The target was an archaeal aspartyl protease.

Target sequence: MGETIARLGFRKDRDGEPVILELLVDTGSTYSWIDARVLKALGITRARKRRFETITGRRVTRDLGDAYVDYRGEYAPTAVVFATPRDGQVLGLHALESLGLAVDPASGRLRRSRYLLAM

Starting minibinder sequence: EKYYEETKELEEALEKIFKEKGLGLIVDIMFSDDDFDDLGYMLFIVKLYLPKSKKFYTIALFPKSMKEMEEKVKRHIIALANQ

Here is the predicted structure of the unmutated complex.
């Protein structure tokens, strides 16, 4: 399966103008990891800290902030990680599910999720 | 100075593409002063206007070269024009 790339917006609040990013989709990442300089330019503040474990087992602590993610006229609140240049950027599972999206395994494209949350 | 020259070249390329596609181009380009030595990359925030949609769009680009920047900007413009 090839890489899935999504083009979508991030903004500070419901009334803000989004900044459009092209992001690798990584359903193995709980949160989206966005360049800290972009988040700073959007005026998103570092609200809390979380500890993460990388695939190699390395533990890192990073700041989280709160944003809105926009995709083709849909928007949702989502937490974002303040990424360093070395971290890279990804669109995470929280943002996908908040937008009601899934990756189509056949095409590698984003599509509307067909699954409903269990009770 | 290096980033100024690259920014100016990008602005000219964007104007050419917009003119060829019949778009009115309003471009504002901002870049980070942050260090991007060995492991960093440039950040450009580019503001575009598309007359057909009558909308402004702001995109963030992380190119490692001017050629890559031009390719990414072209890709964004094409995608936005086809909405």
């Amino acid at each position: 399966m090839g890489e899935t790339i999504a083009r979508l917006g991030f903004r500070k609040d419901r009334d803000g103008e989004p900044v459009i990013l092209e992001l690798l989709v990584d359903t193995g990442s709980t949160y989206s990891w966005i360049d800290a300089r972009v988040l700073k330019a959007l005026g998103i503040t570092r609200a809390r800290k979380r500890r993460f474990e990388t695939i190699t087992g390395r533990r890192v602590t990073r700041d989280l902030g709160d944003a809105y993610v926009d995709y083709r006229g849909e928007y949702a609140p989502t937490a974002v990680v303040f990424a360093t240049p070395r971290d890279g950027q990804v669109l995470g599972l929280h943002a996908l599910e908040s937008l009601g999206l899934a990756v189509d395994p056949a095409s590698g494209r984003l599509r509307r999720s067909r699954y409903l949350l269990a009770m | 100075e290096k980033y100024y020259e690259e920014t100016k070249e990008l602005e000219e390329a964007l104007e050419k593409i917009f003119k060829e596609k019949g778009l009115g181009l309003i471009v504002d380009i901002m870049f980070s002063d942050d260090d991007f030595d060995d492991l960093g990359y440039m950040l450009f925030i580019v503001k575009l206007y598309l007359p057909k949609s009558k909308k402004f769009y702001t995109i963030a680009l992380f190119p490692k070269s001017m050629k890559e920047m031009e390719e990414k900007v072209k890709r964004h413009i094409i995608a936005l024009a086809n909405q």

All structures and binding changes were computed from a model's assessment of each interface, not measured.

The first variant, K47→D with A60→L in the binder, was predicted to weaken binding greatly. Binder A60, in strand 3, had formed a backbone hydrogen bond with target I20 and rested against target L21, whereas K47 had no stable contact. The variant could not be placed reliably. Leucine may have crowded the paired strands, although a contribution from D47 could not be excluded.

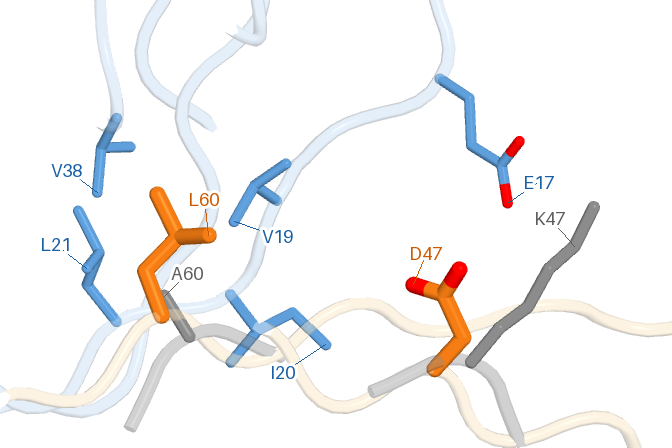
A60→L and K47→D overlaid on the earlier pose, with old side chains gray, new ones orange, and target residues, including I20 and L21, blue. Throughout, dashed lines are the polar contacts of just the one model drawn; the text counts only contacts that most of the models share.

L39→Q with I59→M amounted to a large loss in predicted binding. Binder loop residue L39 had lain against target R86, and strand residue I59 against target I20. No dependable complex emerged, so the effect of a more polar loop could not be separated from that of a longer, more flexible strand side chain.

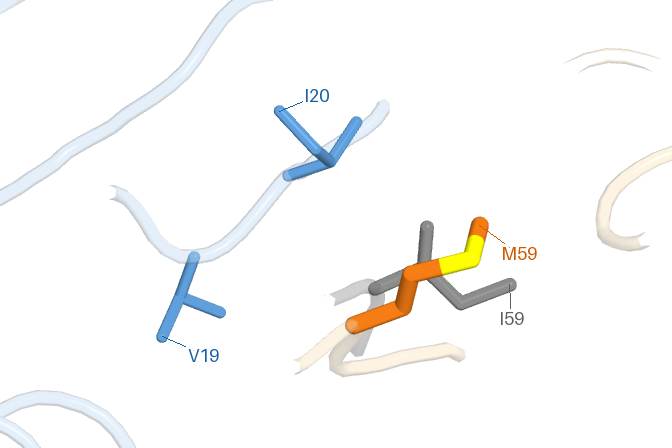
I59→M beside target V19 and I20.

The variant carrying G40→M, L43→N and F62→Y was modelled as a much weaker binder than the working design, still the starting sequence. Among these loop residues, G40 had no lasting contact, L43 had covered target R37 and V38, and F62 had met target L21, D35, V38 and Q89. The new binding mode was uncertain. Losing either leucine's nonpolar surface or glycine's flexibility was a plausible cause.

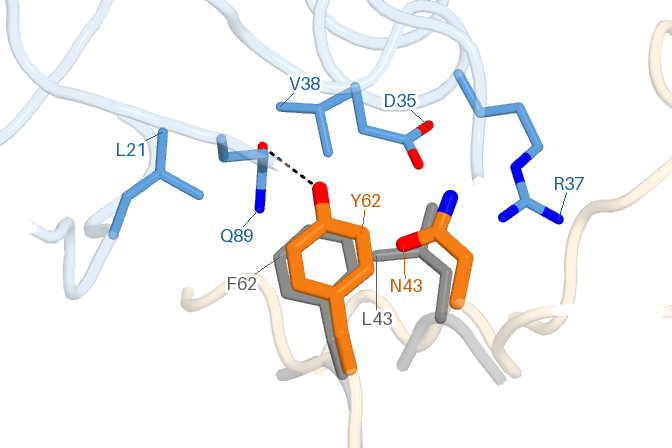
F62→Y and L43→N with target L21, D35, R37, V38 and Q89.

L43→V with K47→A pushed predicted binding downward. The shorter valine still reached target R37 but lost target V38, which binder A60 now contacted. Binder position 47, in strand 2, had no consistent contact before or after, suggesting that leucine's reach at 43 mattered.

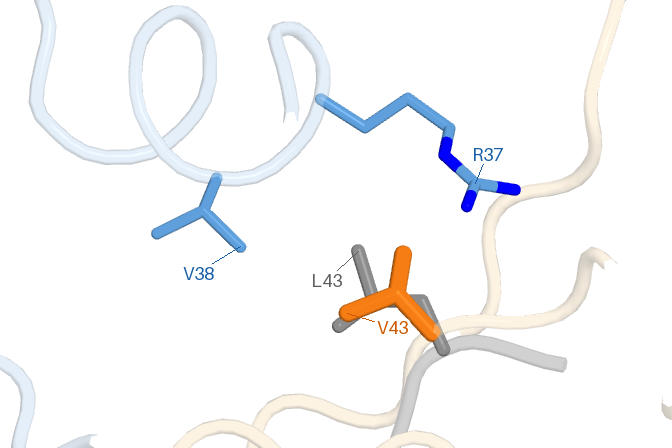
L43→V beside target R37 and V38.

F62→Y with H76→T sharply weakened computed binding. Binder H76, in helix 2, had both leaned against and hydrogen-bonded to target R7, which the shorter threonine might not reach. With no trustworthy structure, that possibility could not be distinguished from an effect of the added hydroxyl at binder position 62.

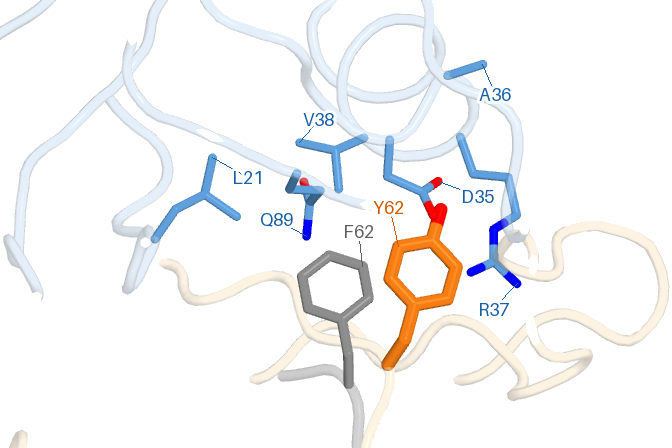
F62→Y overlaid on the earlier pose, near target L21, D35, V38 and Q89.

L43→E with F56→W represented a major setback for predicted binding, and the binder's placement was unresolved. Binder F56, in strand 3, had made no persistent contact. Glutamate at 43 might have complemented target R37, but it also put a charge where leucine had covered the nonpolar target V38, probably a costly exchange.

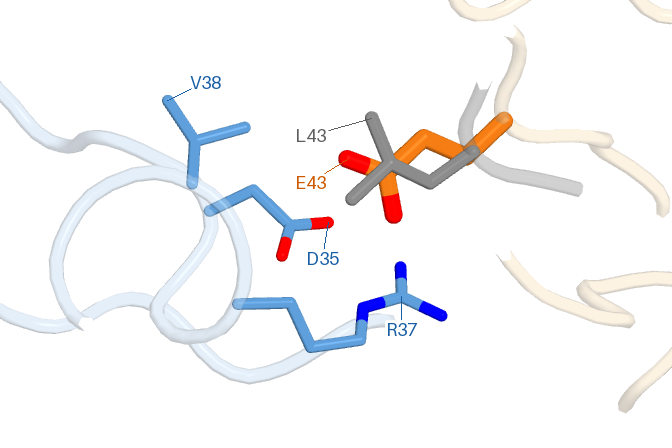
L43→E near target D35, R37 and V38.

The F62→I, R75→E and A79→G variant was about equal to the working design in predicted binding and was not retained. Binder I62 contacted target D35 and R37, giving up L21, V38 and Q89. In helix 2, G79 only grazed target R7, and H76 lost its hydrogen bond to it. Binder R75 had sat near target R7 and formed a salt bridge with target E22, which E75 now faced as a like charge. New contacts, including a salt bridge from binder K72 to target E22, may have offset these losses.

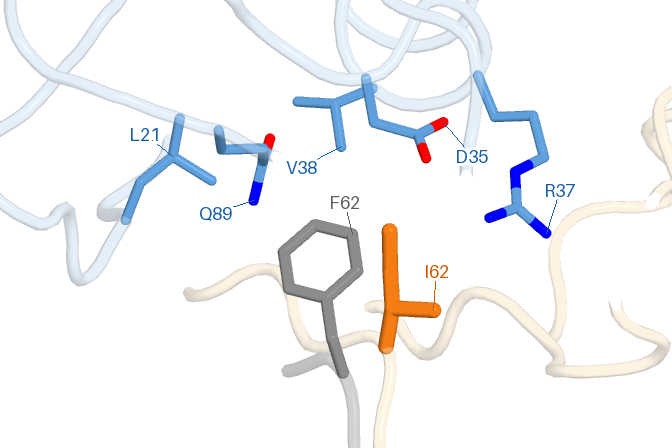
F62→I among target L21, D35, R37, V38 and Q89.

D34→F with A60→F drove modelled binding steeply downward and left no credible pose. Binder loop residue D34 had lain against target R37, so its replacement removed a complementary charge. As with leucine earlier, a bulky side chain at binder position 60 may also have obstructed backbone pairing with target I20.

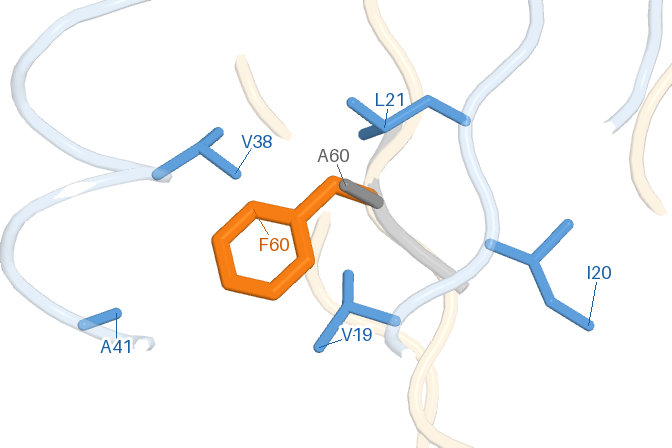
A60→F near target I20, L21 and V38.

L43→K with R75→K was predicted to weaken binding severely, and the complex was poorly defined. Lysine at 43 would bring a positive charge beside target R37 and the nonpolar V38. That seemed more disruptive than the charge-preserving change at 75, opposite target E22, although neither was tested alone.

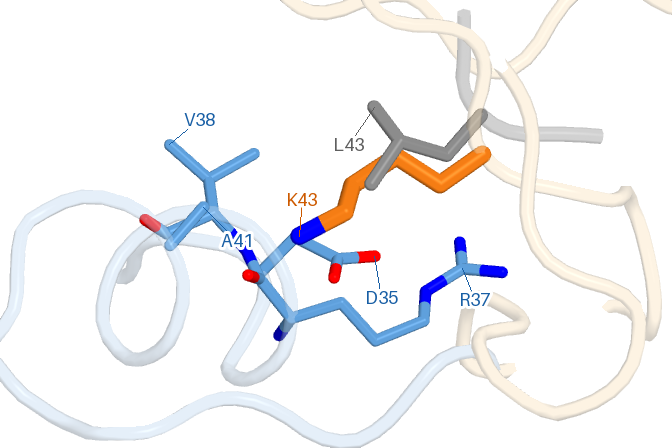
L43→K overlaid on the earlier pose, near target D35, R37 and V38.

F62→Y with A79→D was a gain for predicted binding, and this variant became the working design. Binder Y62 gave up packing against target L21 and V38 but hydrogen-bonded to target D35 and Q89, polar partners suited to its hydroxyl. Binder D79 formed a salt bridge with target R7, which alanine had merely touched. Binder K72 also paired with target E22, while H76 lost its hydrogen bond to target R7. Because Y62 had already appeared in two much poorer variants, its value apparently depended on the accompanying replacements, or the gain came mainly from D79.

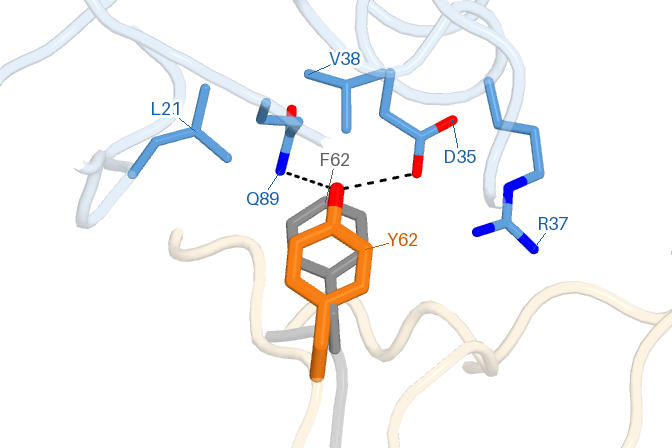
F62→Y among target L21, D35, R37, V38 and Q89.

The D37→N and F56→R variant was a stronger predicted binder than the working design and succeeded it. Binder loop position 37 had no stable target contact in either form, and R56 lost the marginal contact that F56 had made with target E17. The contacts did not explain the gain.

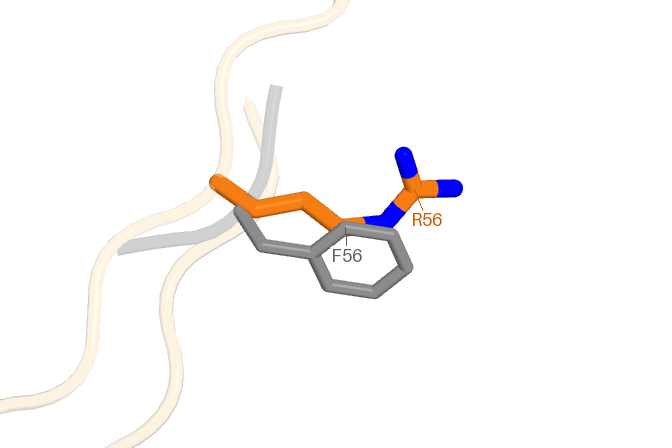
F56→R, with no target residue close enough to be drawn.

T58→D with R75→E sent computed binding far lower, with no reliable placement of the binder. Binder T58 had lain against target V19 while pairing its backbone with target I20. Aspartate is a poor strand former and a poor partner for valine, which may have outweighed any relief of repulsion between binder R75 and target R7.

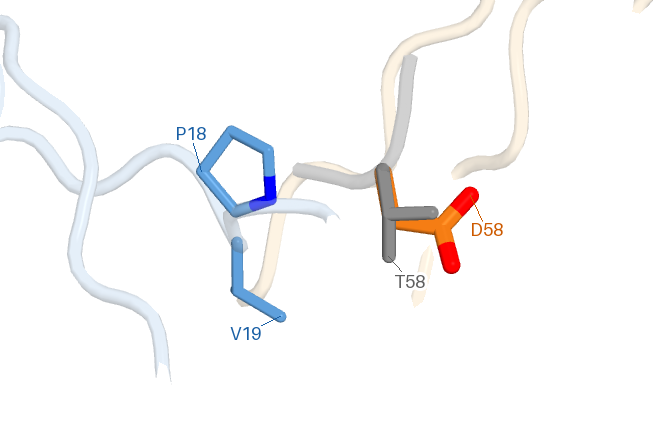
T58→D overlaid on the earlier pose, beside target P18 and V19.

Y41→S with L43→R greatly weakened predicted binding. Binder loop residue Y41 had made a backbone hydrogen bond to target R37 and covered target P85 and R86; serine kept none of this. Binder R43 gained a salt bridge to target D35 but lost target V38 and sat against the like-charged target R37. Binder A60 also parted from target L21. The new ion pair apparently could not repay the lost packing.

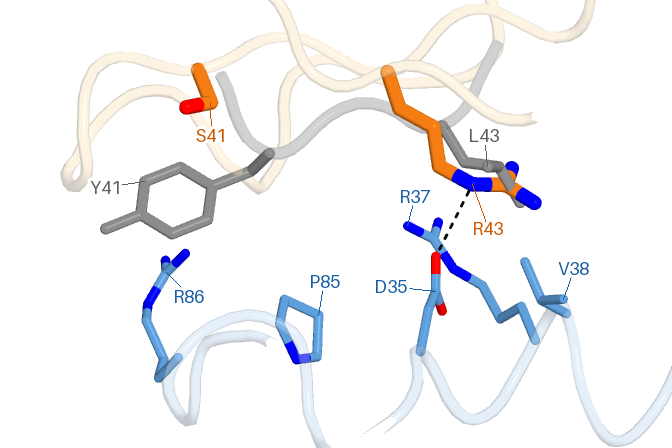
L43→R and Y41→S with target D35, R37, V38, P85 and R86.

The binder replacements D35→E, R56→K and I59→V together yielded a gain in modelled binding and were carried forward. V59 preserved the packing against target I20, while binder positions 35 and 56 still had no regular contact. Elsewhere, binder S32 gained a hydrogen bond to target R37, and binder R75 no longer held its charge close to target R7. These indirect changes may have outweighed the loss of the binder's K72 salt bridge to target E22 and its L80 contact with target I20.

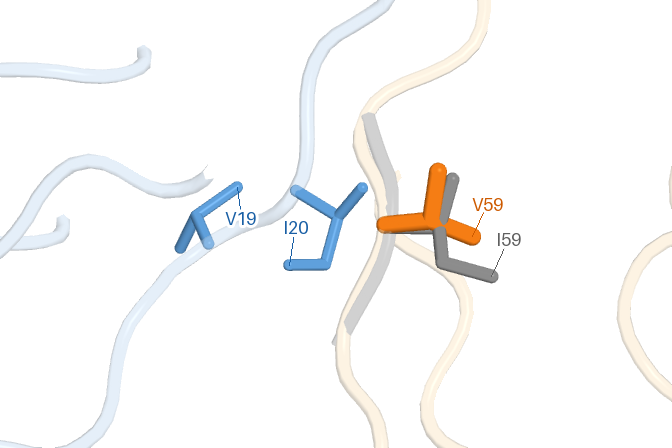
I59→V beside target V19 and I20.

The R75→E and H76→T variant was predicted to bind far more weakly than the new working design. Binder E75 lost arginine's faint contact with target R7, and T76 only brushed that residue where histidine had packed against it. The hydrogen bond from binder S32 to target R37 also disappeared, although binder D79 and L80 gained packing. Both variants containing T76 had fared badly, consistent with a useful role for the histidine ring.

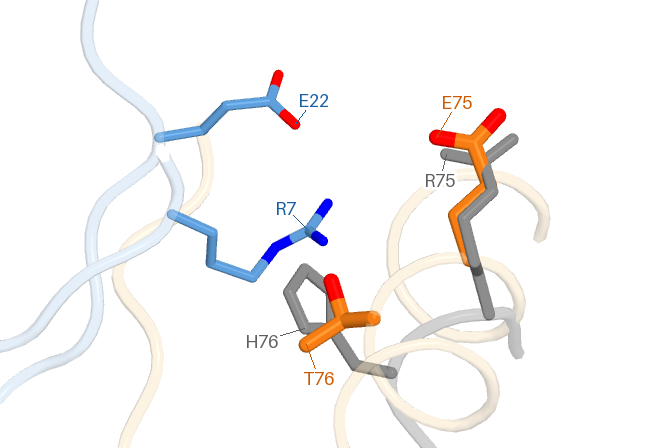
H76→T and R75→E with target R7 and E22.

I45→L with R75→E moved predicted binding downward. Here binder E75 formed a salt bridge with target R7 but also approached target E22, illustrating how either charge at this position could meet a repelling neighbor. L45, in strand 2, made a new glancing contact with target A41. Although binder K72 regained its bridge to target E22, binder F36 and Y41 lost packing against target R86, and Y62 against target Q89, which may have contributed to the decline.

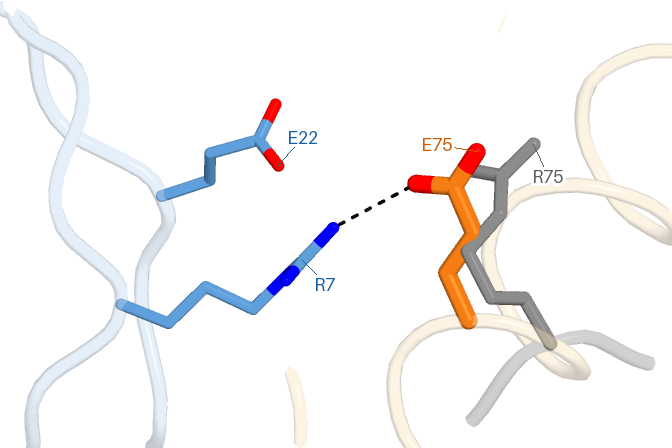
R75→E with target R7 and E22.

Y62→F with H76→S registered as a loss for computed binding. Binder F62 recovered contact with target L21 but could not hydrogen-bond to target D35 and Q89, while S76 exchanged histidine's packing against target R7 for a hydrogen bond. The binder's S32 and F36 also lost contacts with target R37 and R86, respectively. The result supported a role for the tyrosine hydroxyl in this background without isolating it.

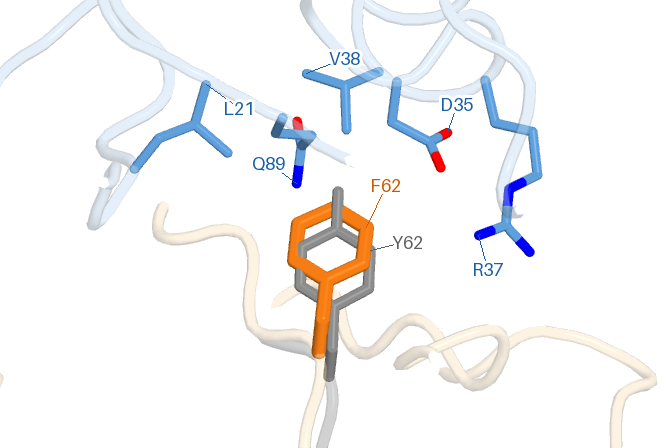
Y62→F among target L21, D35, R37, V38 and Q89.

The F36→A and I45→L variant was a weaker predicted binder than the working design. The ring of binder loop residue F36 had covered target P85 and R86, whereas alanine only skimmed target R37. Binder L45 lightly touched target V19 and A41, and Y62 lost its packing against target Q89. Removal of the aromatic surface was a likely cause, though L45 had also featured in an earlier loss.

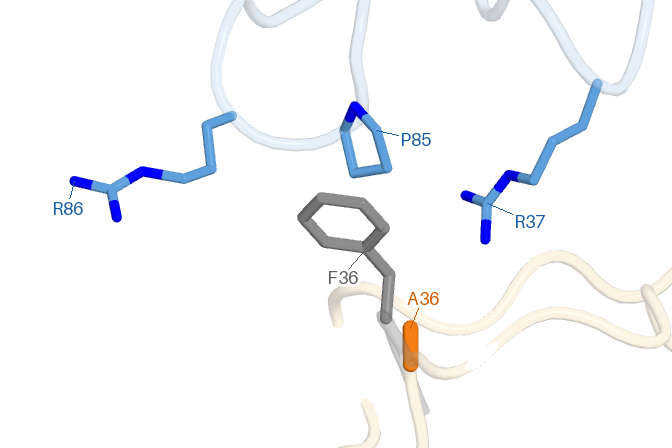
F36→A near target R37, P85 and R86.

F36→A, D38→P and L39→N together pushed predicted binding sharply downward. Binder position 36 again lost target P85 and R86, while 38 and 39 had no sustained contact before or after. Binder N37 now reached target P85, but S32 lost its hydrogen bond to target R37, and Y41 and Y62 lost packing against target R86 and Q89, respectively. Such scattered changes suggested a rearranged loop, possibly owing to proline's restricted backbone.

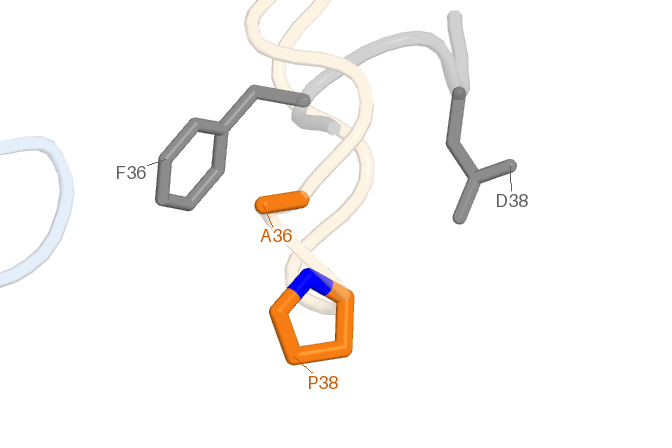
F36→A and D38→P, with the old binder overlaid on the new pose and no target residue close enough to be drawn.

The best design overall carried the binder replacements D35→E, D37→N, F56→K, I59→V, F62→Y and A79→D. Its interface was modelled with confidence, and its predicted binding was far stronger than that of the starting design.

Final sequence: EKYYEETKELEEALEKIFKEKGLGLIVDIMFSDDEFNDLGYMLFIVKLYLPKSKKKYTVALYPKSMKEMEEKVKRHIIDLANQ

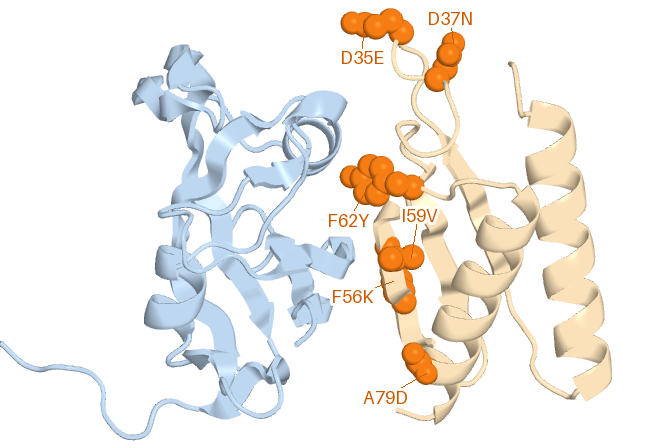
The whole final complex, with the target pale blue, the binder pale orange and side chains that differ from the start as orange spheres.

Taken together, the predictions favored a binder whose strand at positions 57–60 lay along target V19, I20 and L21, with backbone hydrogen bonds from T58 and A60 to target I20. This suited β-branched residues at 58 and 59 and a small one at 60. In the binder's loops, they favored leucine at 43 against target R37 and V38, aromatic rings at 36 and 41 over target P85 and R86, and S32 and D34 as hydrogen-bond and salt-bridge partners for target R37. Tyrosine at 62, bonding to target D35 and Q89, was favored in combination with aspartate at 79 and histidine at 76, both engaging target R7.

The predictions disfavored variants with bulk at binder position 60, aspartate at 58, a shorter, polar or charged residue at 43, or loss of the rings at 36, 41 and 76. Glutamate at 75, near the opposite charges of target R7 and E22, never accompanied a gain. Because every variant combined replacements, these preferences for individual positions remained inferences.